Biochemist: The target is PHLOEM PROTEIN 2-LIKE A9-like, from Linum.

Target sequence: MNNKPHHEGDPSEVEFTEAPTRSWWFKPRAFSIVWGNDDRYWSVPKVGGPAELLQVSWLEVTSIMPSSEDNIVAGKKYAISFRLQMKQGAFGWNGCSVCLMCKIGQRGKYTAKKIKLVDQPETDEEFETEKLEVTVPADANDMRLYFGLYEVWSGRWKGGLLIHGARVQEQV

Starting minibinder: MGLLNRLIRKAREGRFTRGDFERFRRAVERRFAALGPDDFEEREELLEAVRELYAALLDVFGGAAAAELRTLQKLFFEILFN

This is the structural model for those sequences.
């Protein structure tokens, strides 16, 4: 029996790419997922594969840019997006206000971008969400980028979402 | 967090009343109203307490707690964004 209902993100599951522009790819196990260890609500594979949202009324999937030699840079812009897929039978997303959110530093305030998800999109393929763009303040001294995918305000049950990963990409 | 943790425990045990919910809600609201901009740990404690009660009520009471679950989601939003 699992004693920890939330899945804790594994920072080793983030891949950095230097060129052509700096980017970080967050694999499914890099995310902290509320209720992610409860198989009534999520199926988070131990290796590979997308994290599958079976059903929840509380969607909260987050990560933090790992501390490393390759950090975000003050004054630069970054684009954040998730790579998702709607399974056949996905439900609860039509008209639902799902938000991409981020903040820079522990003291930062969240910036949010509403993204549109639909139960039955025209294709069943993977897709990239709209991007949330953020500029790191020129005077920032806490360079931790916190971000996530949120729907914690409607009370609607929703499911059938696959999370393949997320990308943070430095902009020119 | 003693009171909030005790109320969450009551919820997990199925002994949770509407009065207990109101005590939880008021305690969270009072502590949130007292937060300063650097009270990161207290903010995170409140967010986690809301998540924990939400899970307990959903697990133990399901649809019978629909109004309470909705209130917890509103609280979470307010704490997260403000």
């Amino acid at each position: 029996m699992n004693n920890k209902p939330h899945h804790e993100g594994d920072p080793s599951e983030v891949e950095f790419t230097e060129a052509p522009t700096r980017s970080w790819w967050f694999k499914p196990r890099a995310f902290s997922i509320v209720w992610g260890n409860d198989d009534r609500y999520w199926s988070v594979p131990k290796v590979g594969g997308p994290a599958e949202l079976l059903q929840v009324s509380w969607l909260e999937v987050t990560s933090i840019m790992p501390s490393s030699e390759d950090n975000i840079v003050a004054g630069k812009k970054y684009a954040i997006s998730f790579r998702l897929q709607m399974k056949q039978g996905a439900f609860g997303w039509n008209g639902c206000s799902v938000c991409l959110m981020c903040k820079i530093g522990q003291r930062g305030k969240y910036t949010a971008k509403k993204i549109k998800l639909v139960d039955q999109p025209e294709t069943d393929e993977e897709f990239e969400t709209e991007k949330l763009e953020v500029t790191v303040p020129a005077d920032a001294n806490d360079m931790r980028l916190y971000f996530g995918l949120y729907e914690v305000w409607s009370g609607r049950w929703k499911g059938g979402l696959l999370i393949h990963g997320a990308r943070v990409q430095e902009q020119v | 967090m003693g009171l909030l943790n005790r109320l969450i425990r009551k919820a997990r045990e199925g002994r949770f009343t509407r009065g207990d919910f109101e005590r939880f809600r008021r305690a969270v609201e009072r502590r949130f109203a007292a937060l300063g901009p650097d009270d990161f740990e207290e903010r995170e404690e409140l967010l986690e307490a809301v998540r924990e009660l939400y899970a307990a009520l959903l697990d133990v009471f399901g649809g019978a707690a629909a109004a309470e679950l909705r209130t917890l989601q509103k609280l979470f939003f307010e704490i997260l964004f403000n």

Structural biologist: All the structures and binding outcomes here are computed predictions, not measurements.

Biochemist: What does Gln73→Arg, in the binder's fourth helix, do in the first trial?

Structural biologist: Predicted binding is greatly improved, and this becomes the working design. Glutamine hydrogen-bonds to the target backbone at Ser57 and Gly155. Arginine bonds to the backbone of Trp153 instead and lies along the target loop from Val152 to Gly155, while binder Phe81 also reaches Trp153. The longer side chain seems to suit this loop.

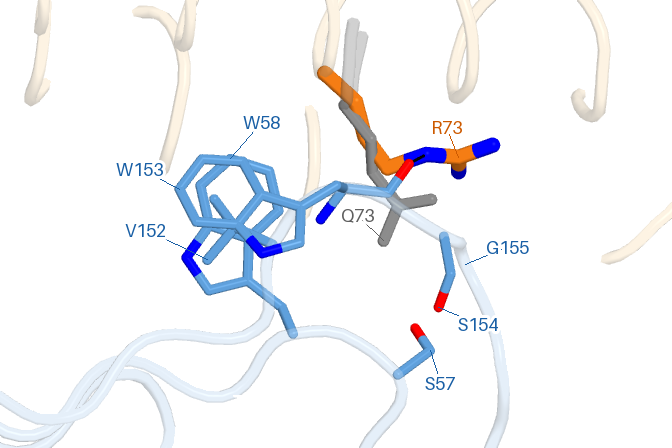
Gln73→Arg, with the old side chain gray, the new one orange, and target residues including Ser57, Trp153 and Gly155 blue. Only one of the repeated predictions is pictured each time, with dashes for its possible hydrogen bonds; a bond that most other predictions lack is treated as absent in the text.

Biochemist: What about Phe40→His, in the third helix?

Structural biologist: It makes a far poorer predicted binder. Phenylalanine rests against target Gln106 and Arg107, probably using their hydrocarbon portions. The smaller, more polar histidine may do this badly, but the variant cannot be placed reliably, so its contacts are unknown.

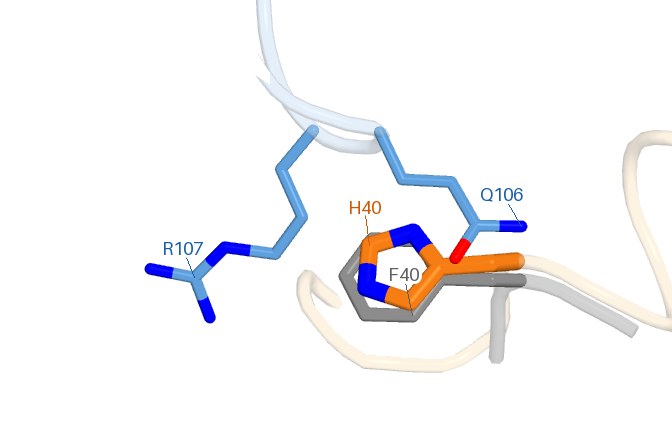
Phe40→His, shown with target Gln106 and Arg107.

Biochemist: And Phe40→Val together with Phe76→Tyr, in the fourth helix?

Structural biologist: The predicted effect is negative. Valine still touches target Gln106 but misses Arg107. Tyrosine keeps the contacts with target Trp58 and Val152 and adds a hydrogen bond to Glu60, while binder Arg73 loses its backbone bond. Either replacement could be responsible.

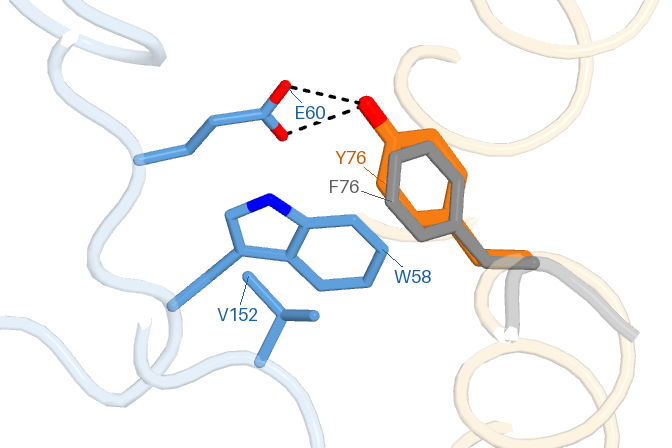
Phe76→Tyr beside target Trp58, Glu60 and Val152.

Biochemist: How do Glu52→Tyr and Tyr54→Trp fare, both in the third helix?

Structural biologist: Predicted binding is sharply reduced. Glu52 only grazes target Lys4, whereas its replacement meets Pro5 and Trp35. Tryptophan at 54 stays against target Trp58, but lacks tyrosine's hydroxyl and loses the hydrogen bond to Ser57. The salt bridge from binder Asp59 to target Arg40 also goes. These losses may outweigh the added aromatic surface, though neither replacement is tested alone.

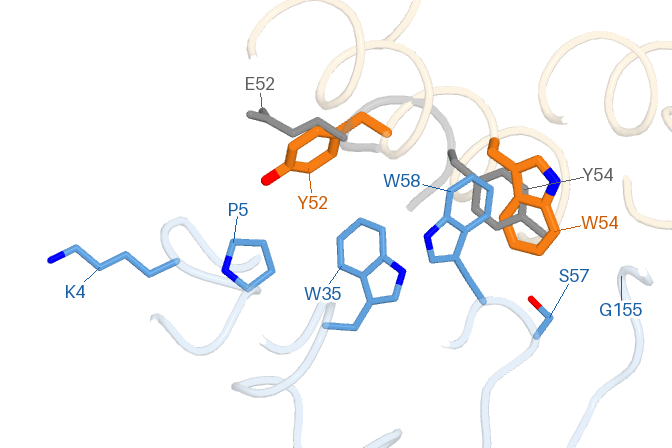
Glu52→Tyr and Tyr54→Trp with target Pro5, Trp35, Ser57 and Trp58.

Biochemist: Further along that helix, what comes of Leu58→Gln?

Structural biologist: Predicted binding is essentially unchanged, so leucine stays. Both side chains lean on target Trp157, and glutamine adds a hydrogen bond to Ser57. That bond may merely repay the cost of taking an amide out of water.

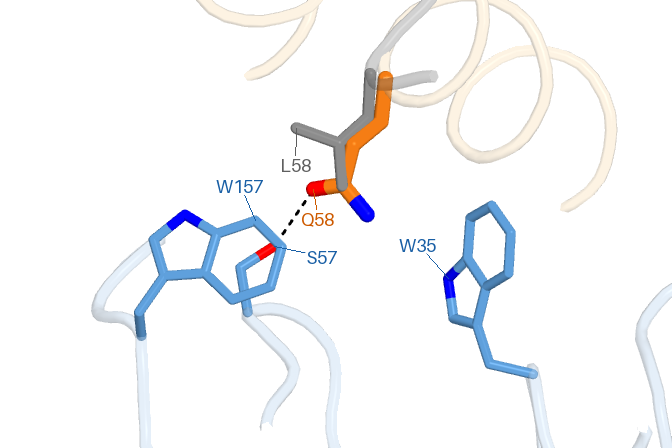
Leu58→Gln near target Trp35, Ser57 and Trp157.

Biochemist: And Glu48→Leu, also in the third helix?

Structural biologist: The predicted effect is strongly negative. Glutamate forms a salt bridge with target Lys4 and a hydrogen bond with His6. Leucine can make neither and finds no consistent partner, which suggests that this stretch near the target's N terminus favors polar pairing.

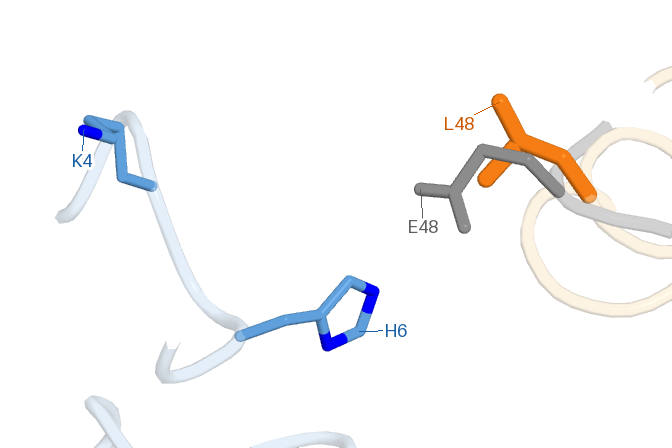
Glu48→Leu with target Lys4 and His6.

Biochemist: What happens with Ala55→Phe, in the same helix?

Structural biologist: This is a far better predicted binder and becomes the working design. Alanine touches only target Trp35, while phenylalanine reaches Val34, Trp35, Tyr41 and Trp58. The ring probably fills a largely aromatic patch that a methyl group leaves uncovered. Binder Arg51 also gains contact with target Val34, and binder Phe76 with target Glu60.

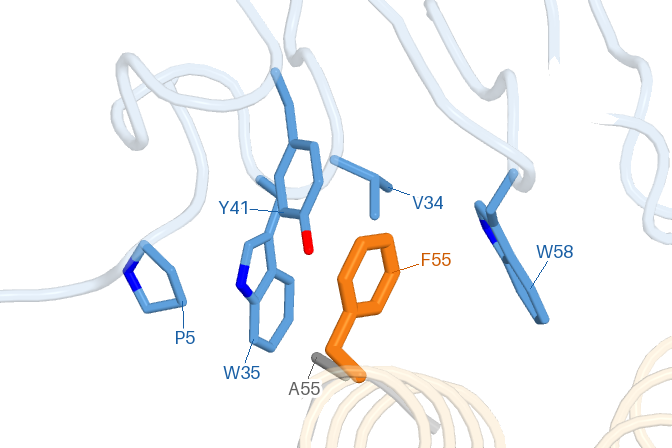
Ala55→Phe among target Val34, Trp35, Tyr41 and Trp58.

Biochemist: Back in the fourth helix, what about Phe77→Val?

Structural biologist: The predicted effect is neutral, and the working design stands. Valine touches target Trp153 as phenylalanine does, and binder Arg73 picks up target Trp58. A ring appears unnecessary at 77.

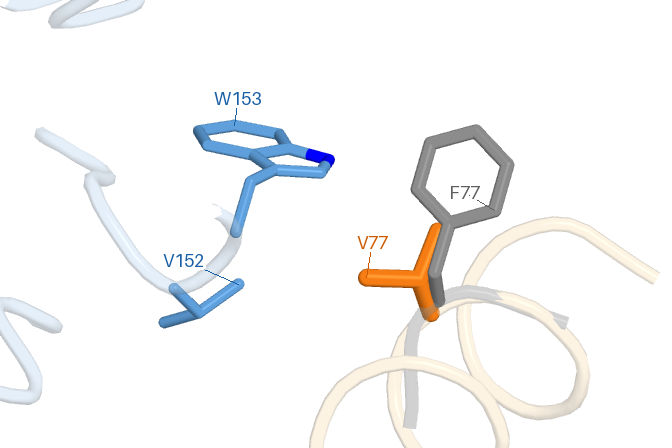
Phe77→Val beside target Val152 and Trp153.

Biochemist: The next trial combines Leu58→Met and Asp59→Tyr, in the third helix. What is the result?

Structural biologist: Predicted binding is greatly reduced. Methionine only brushes target Trp157, where leucine sits against it. Tyrosine trades aspartate's salt bridge with target Arg40 for contact with Trp35 and a hydrogen bond to Tyr41. Binder Glu48 and Tyr54 also lose their hydrogen bonds to target His6 and Ser57. The helix may sit less well, but the cause cannot be assigned to one replacement.

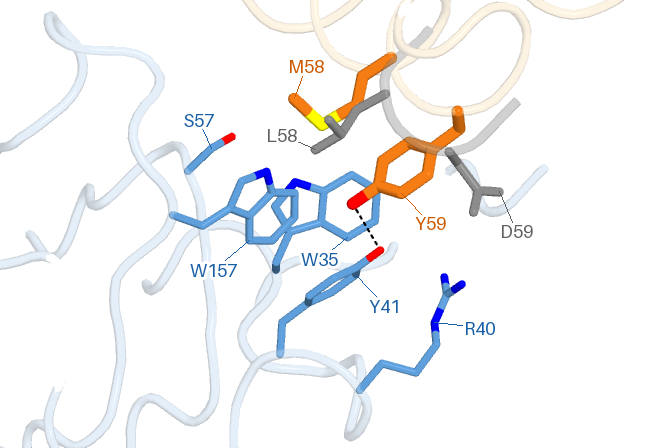
Leu58→Met and Asp59→Tyr with target Trp35, Arg40, Tyr41 and Trp157.

Biochemist: How does Phe55→His compare?

Structural biologist: It is a much poorer predicted binder. Histidine hydrogen-bonds to target Trp35 and still touches Trp58, but gives up Val34 and Tyr41, and binder Glu48 parts from target His6. A smaller, polar ring apparently cannot stand in for phenylalanine's hydrophobic surface.

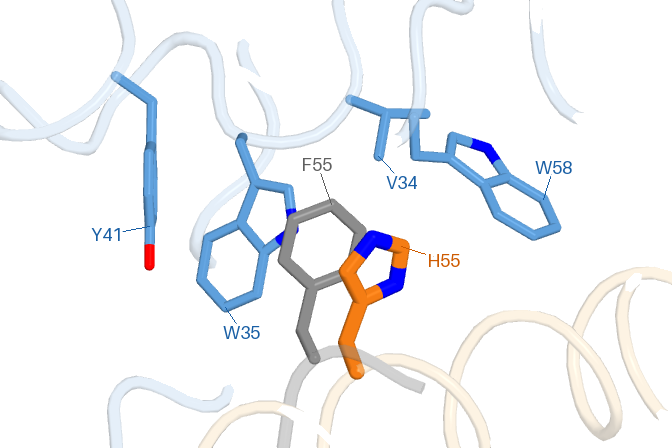
Phe55→His among target Val34, Trp35, Tyr41 and Trp58.

Biochemist: And Glu52→Gln combined with Phe77→Val?

Structural biologist: Predicted binding is improved, and both enter the working design. Glutamine settles against target Trp35, which glutamate hardly reaches. Valine keeps the contact with target Trp153, and binder Arg73 again gains target Trp58. Since Phe77→Val alone is neutral in the same background, Gln52 probably supplies the gain, perhaps because an uncharged amide is easier to hold against an indole ring than a carboxylate.

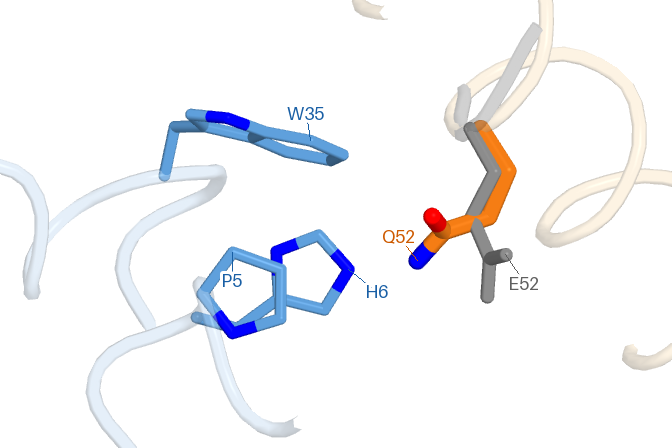
Glu52→Gln near target Pro5, His6 and Trp35.

Biochemist: What does Phe76→Trp do?

Structural biologist: It leaves predicted binding about the same and is not kept. Tryptophan retains target Trp58, Glu60 and Val152 and extends to Tyr150, but binder Arg73 loses its packing along target Val152 to Ser154. The gain and loss may cancel.

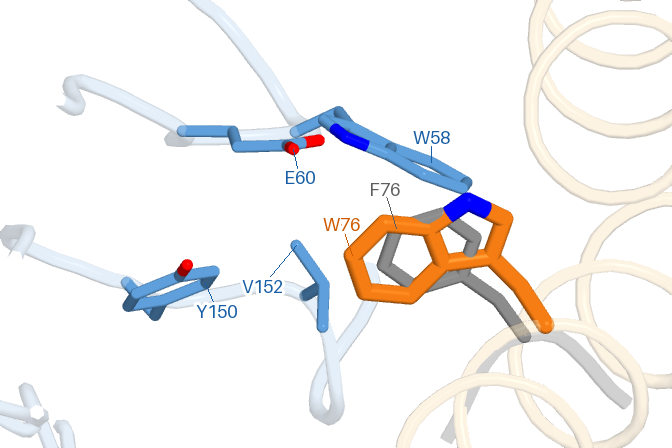
Phe76→Trp with target Trp58, Glu60, Tyr150 and Val152.

Biochemist: And Phe76→Asn at the same position?

Structural biologist: Predicted binding is again essentially unchanged, and phenylalanine stays. Asparagine touches only target Trp58, and binder Arg73 and Val77 lose some packing too. The contacts do not explain why this costs so little.

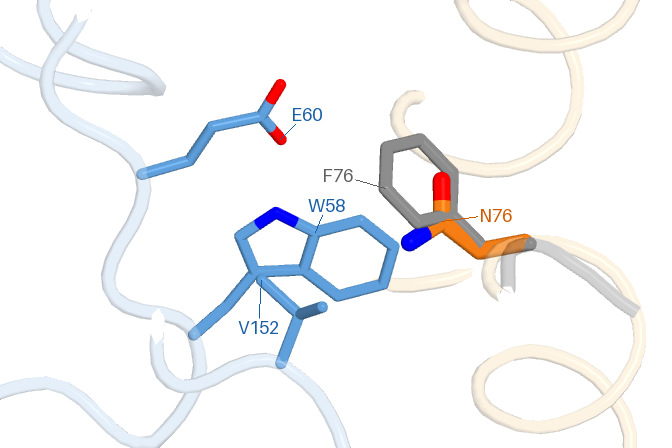
Phe76→Asn beside target Trp58, Glu60 and Val152.

Biochemist: What is the effect of Phe55→Ile?

Structural biologist: Predicted binding is reduced. Isoleucine keeps target Trp35 and Tyr41 but misses Val34 and Trp58. Binder Glu48 and Leu80 also lose packing against target His6 and Met101, respectively. The penalty is milder than with histidine, suggesting that both hydrophobicity and a broad ring matter here.

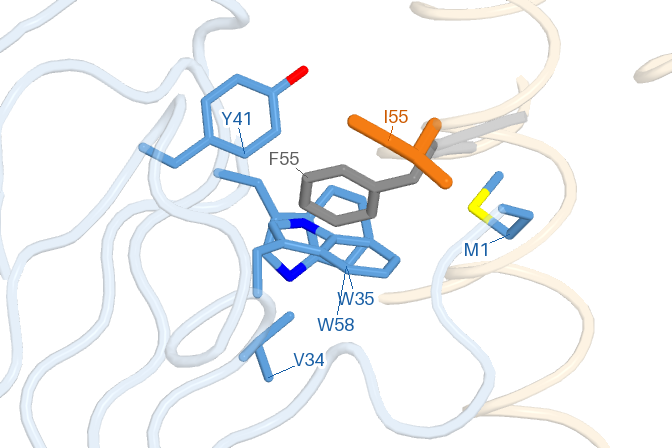
Phe55→Ile among target Val34, Trp35, Tyr41 and Trp58.

Biochemist: How about Gln52→Trp with Asp59→Leu?

Structural biologist: Together their predicted effect is neutral, and neither is carried forward. Tryptophan keeps target Trp35 and adds Met1 and Pro5. Leucine forfeits the salt bridge to target Arg40 and the hydrogen bond to Tyr41, touching Met1 instead. Binder Arg12 gains a hydrogen bond to the backbone of target Asn3, while binder Leu80 leaves target Met101. New contacts at the target's N terminus may offset the losses.

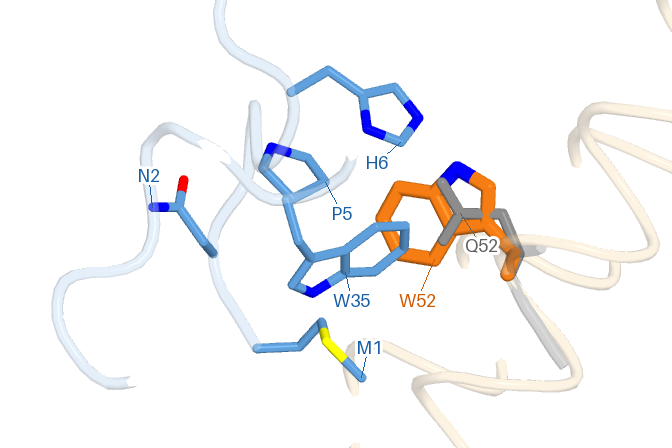
Gln52→Trp near target Met1, Pro5 and Trp35.

Biochemist: What about Leu58→Ile?

Structural biologist: It is neither a better nor a poorer predicted binder, so leucine remains. Both isomers lie against target Trp157, which seems to accept either branching pattern. Binder Leu80 again loses target Met101, with no evident cost.

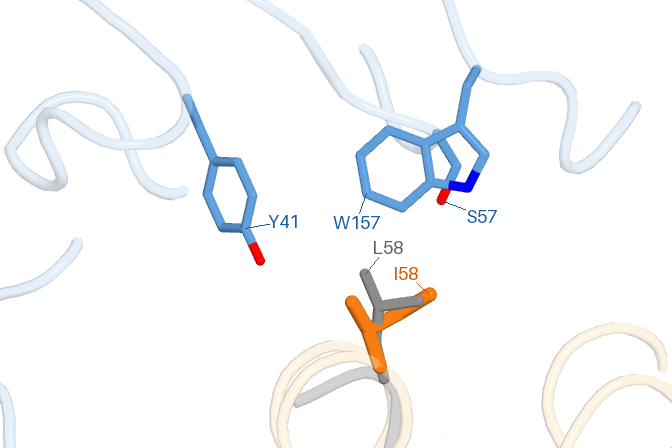
Leu58→Ile with target Tyr41, Ser57 and Trp157.

Biochemist: What happens with Arg51→Ser, in the third helix?

Structural biologist: The predicted effect is large and negative. Arginine stretches across target Val34 and Trp58 and forms a salt bridge with Glu60. Serine has neither the reach nor the charge, a likely explanation, though the modelled complex is too uncertain to show its contacts.

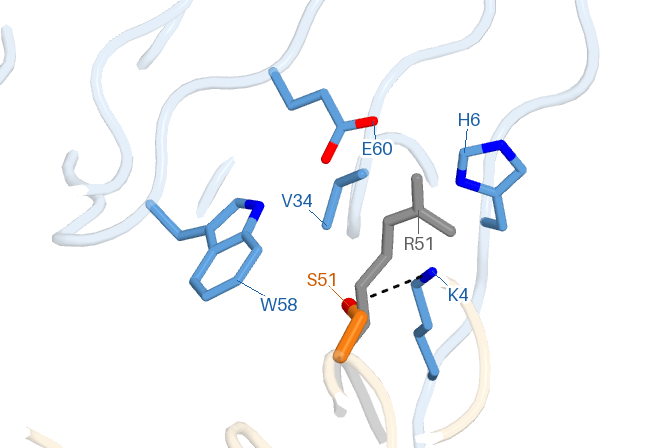
Arg51→Ser, shown with target Val34, Trp58 and Glu60.

Biochemist: And Arg51→Phe together with Phe81→Val, in the fourth helix?

Structural biologist: That pair gives a far poorer predicted binder, with no dependable placement on the target. Phenylalanine offers bulk but cannot replace the salt bridge to target Glu60, and valine may be too short to reach target Met101 and Tyr110 as Phe81 does. The serine result makes losing Arg51 a plausible cause, but the two effects are not separated.

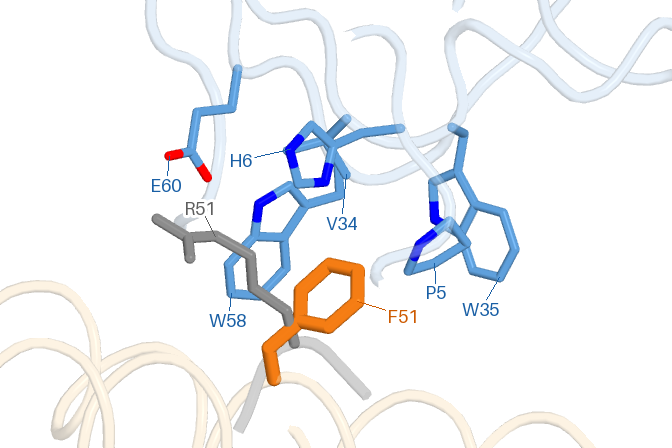
Arg51→Phe, shown with target Val34, Trp35, Trp58 and Glu60.

Biochemist: Which design ranks highest overall?

Structural biologist: The one carrying Glu52→Gln, Ala55→Phe, Gln73→Arg and Phe77→Val. It is a far better predicted binder than the starting design, and its interface is modelled with confidence.

Its sequence: MGLLNRLIRKAREGRFTRGDFERFRRAVERRFAALGPDDFEEREELLEAVRQLYFALLDVFGGAAAAELRTLRKLFVEILFN

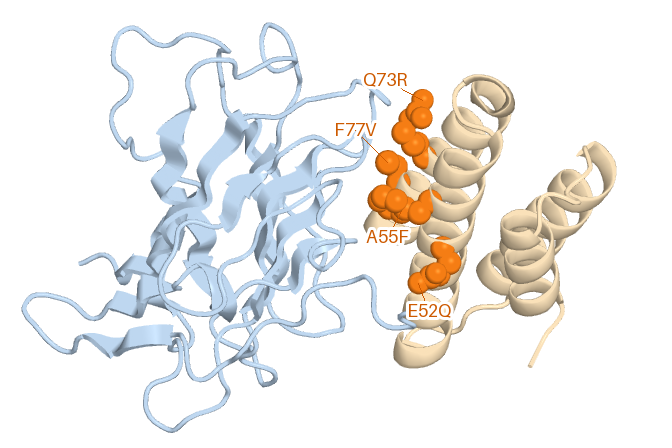
The whole final complex, with the target pale blue, the binder pale orange, and side chains that differ from the start as orange spheres.

Biochemist: What does this target want from a binder?

Structural biologist: The predictions favor two helices covering its tryptophan-rich surface, supported by well-placed polar groups. The clearest gains come from phenylalanine at binder position 55, spanning target Val34, Trp35, Tyr41 and Trp58, and arginine at 73, following the target's Trp153 loop. Neutral glutamine at 52 probably helps beside target Trp35.

They also favor keeping binder Arg51 opposite target Glu60, binder Glu48 beside target His6, and binder Phe40 against target Gln106 and Arg107. Binder Asp38, Tyr54, Asp59, Leu80 and Phe81 complete the interface, although none is tested alone. There is more freedom at 58, which accepts glutamine or isoleucine, at 76, which accepts tryptophan or asparagine, and at 77, where valine suffices.

The predictions argue against alanine, histidine or isoleucine at 55, histidine at 40, and removing the charge at 48 or 51. They also disfavor the paired replacements that cost position 54 its hydrogen bond to target Ser57. An extra hydrogen bond or a larger ring is not favored in itself, and seems most useful where it preserves the contacts its neighbors already make.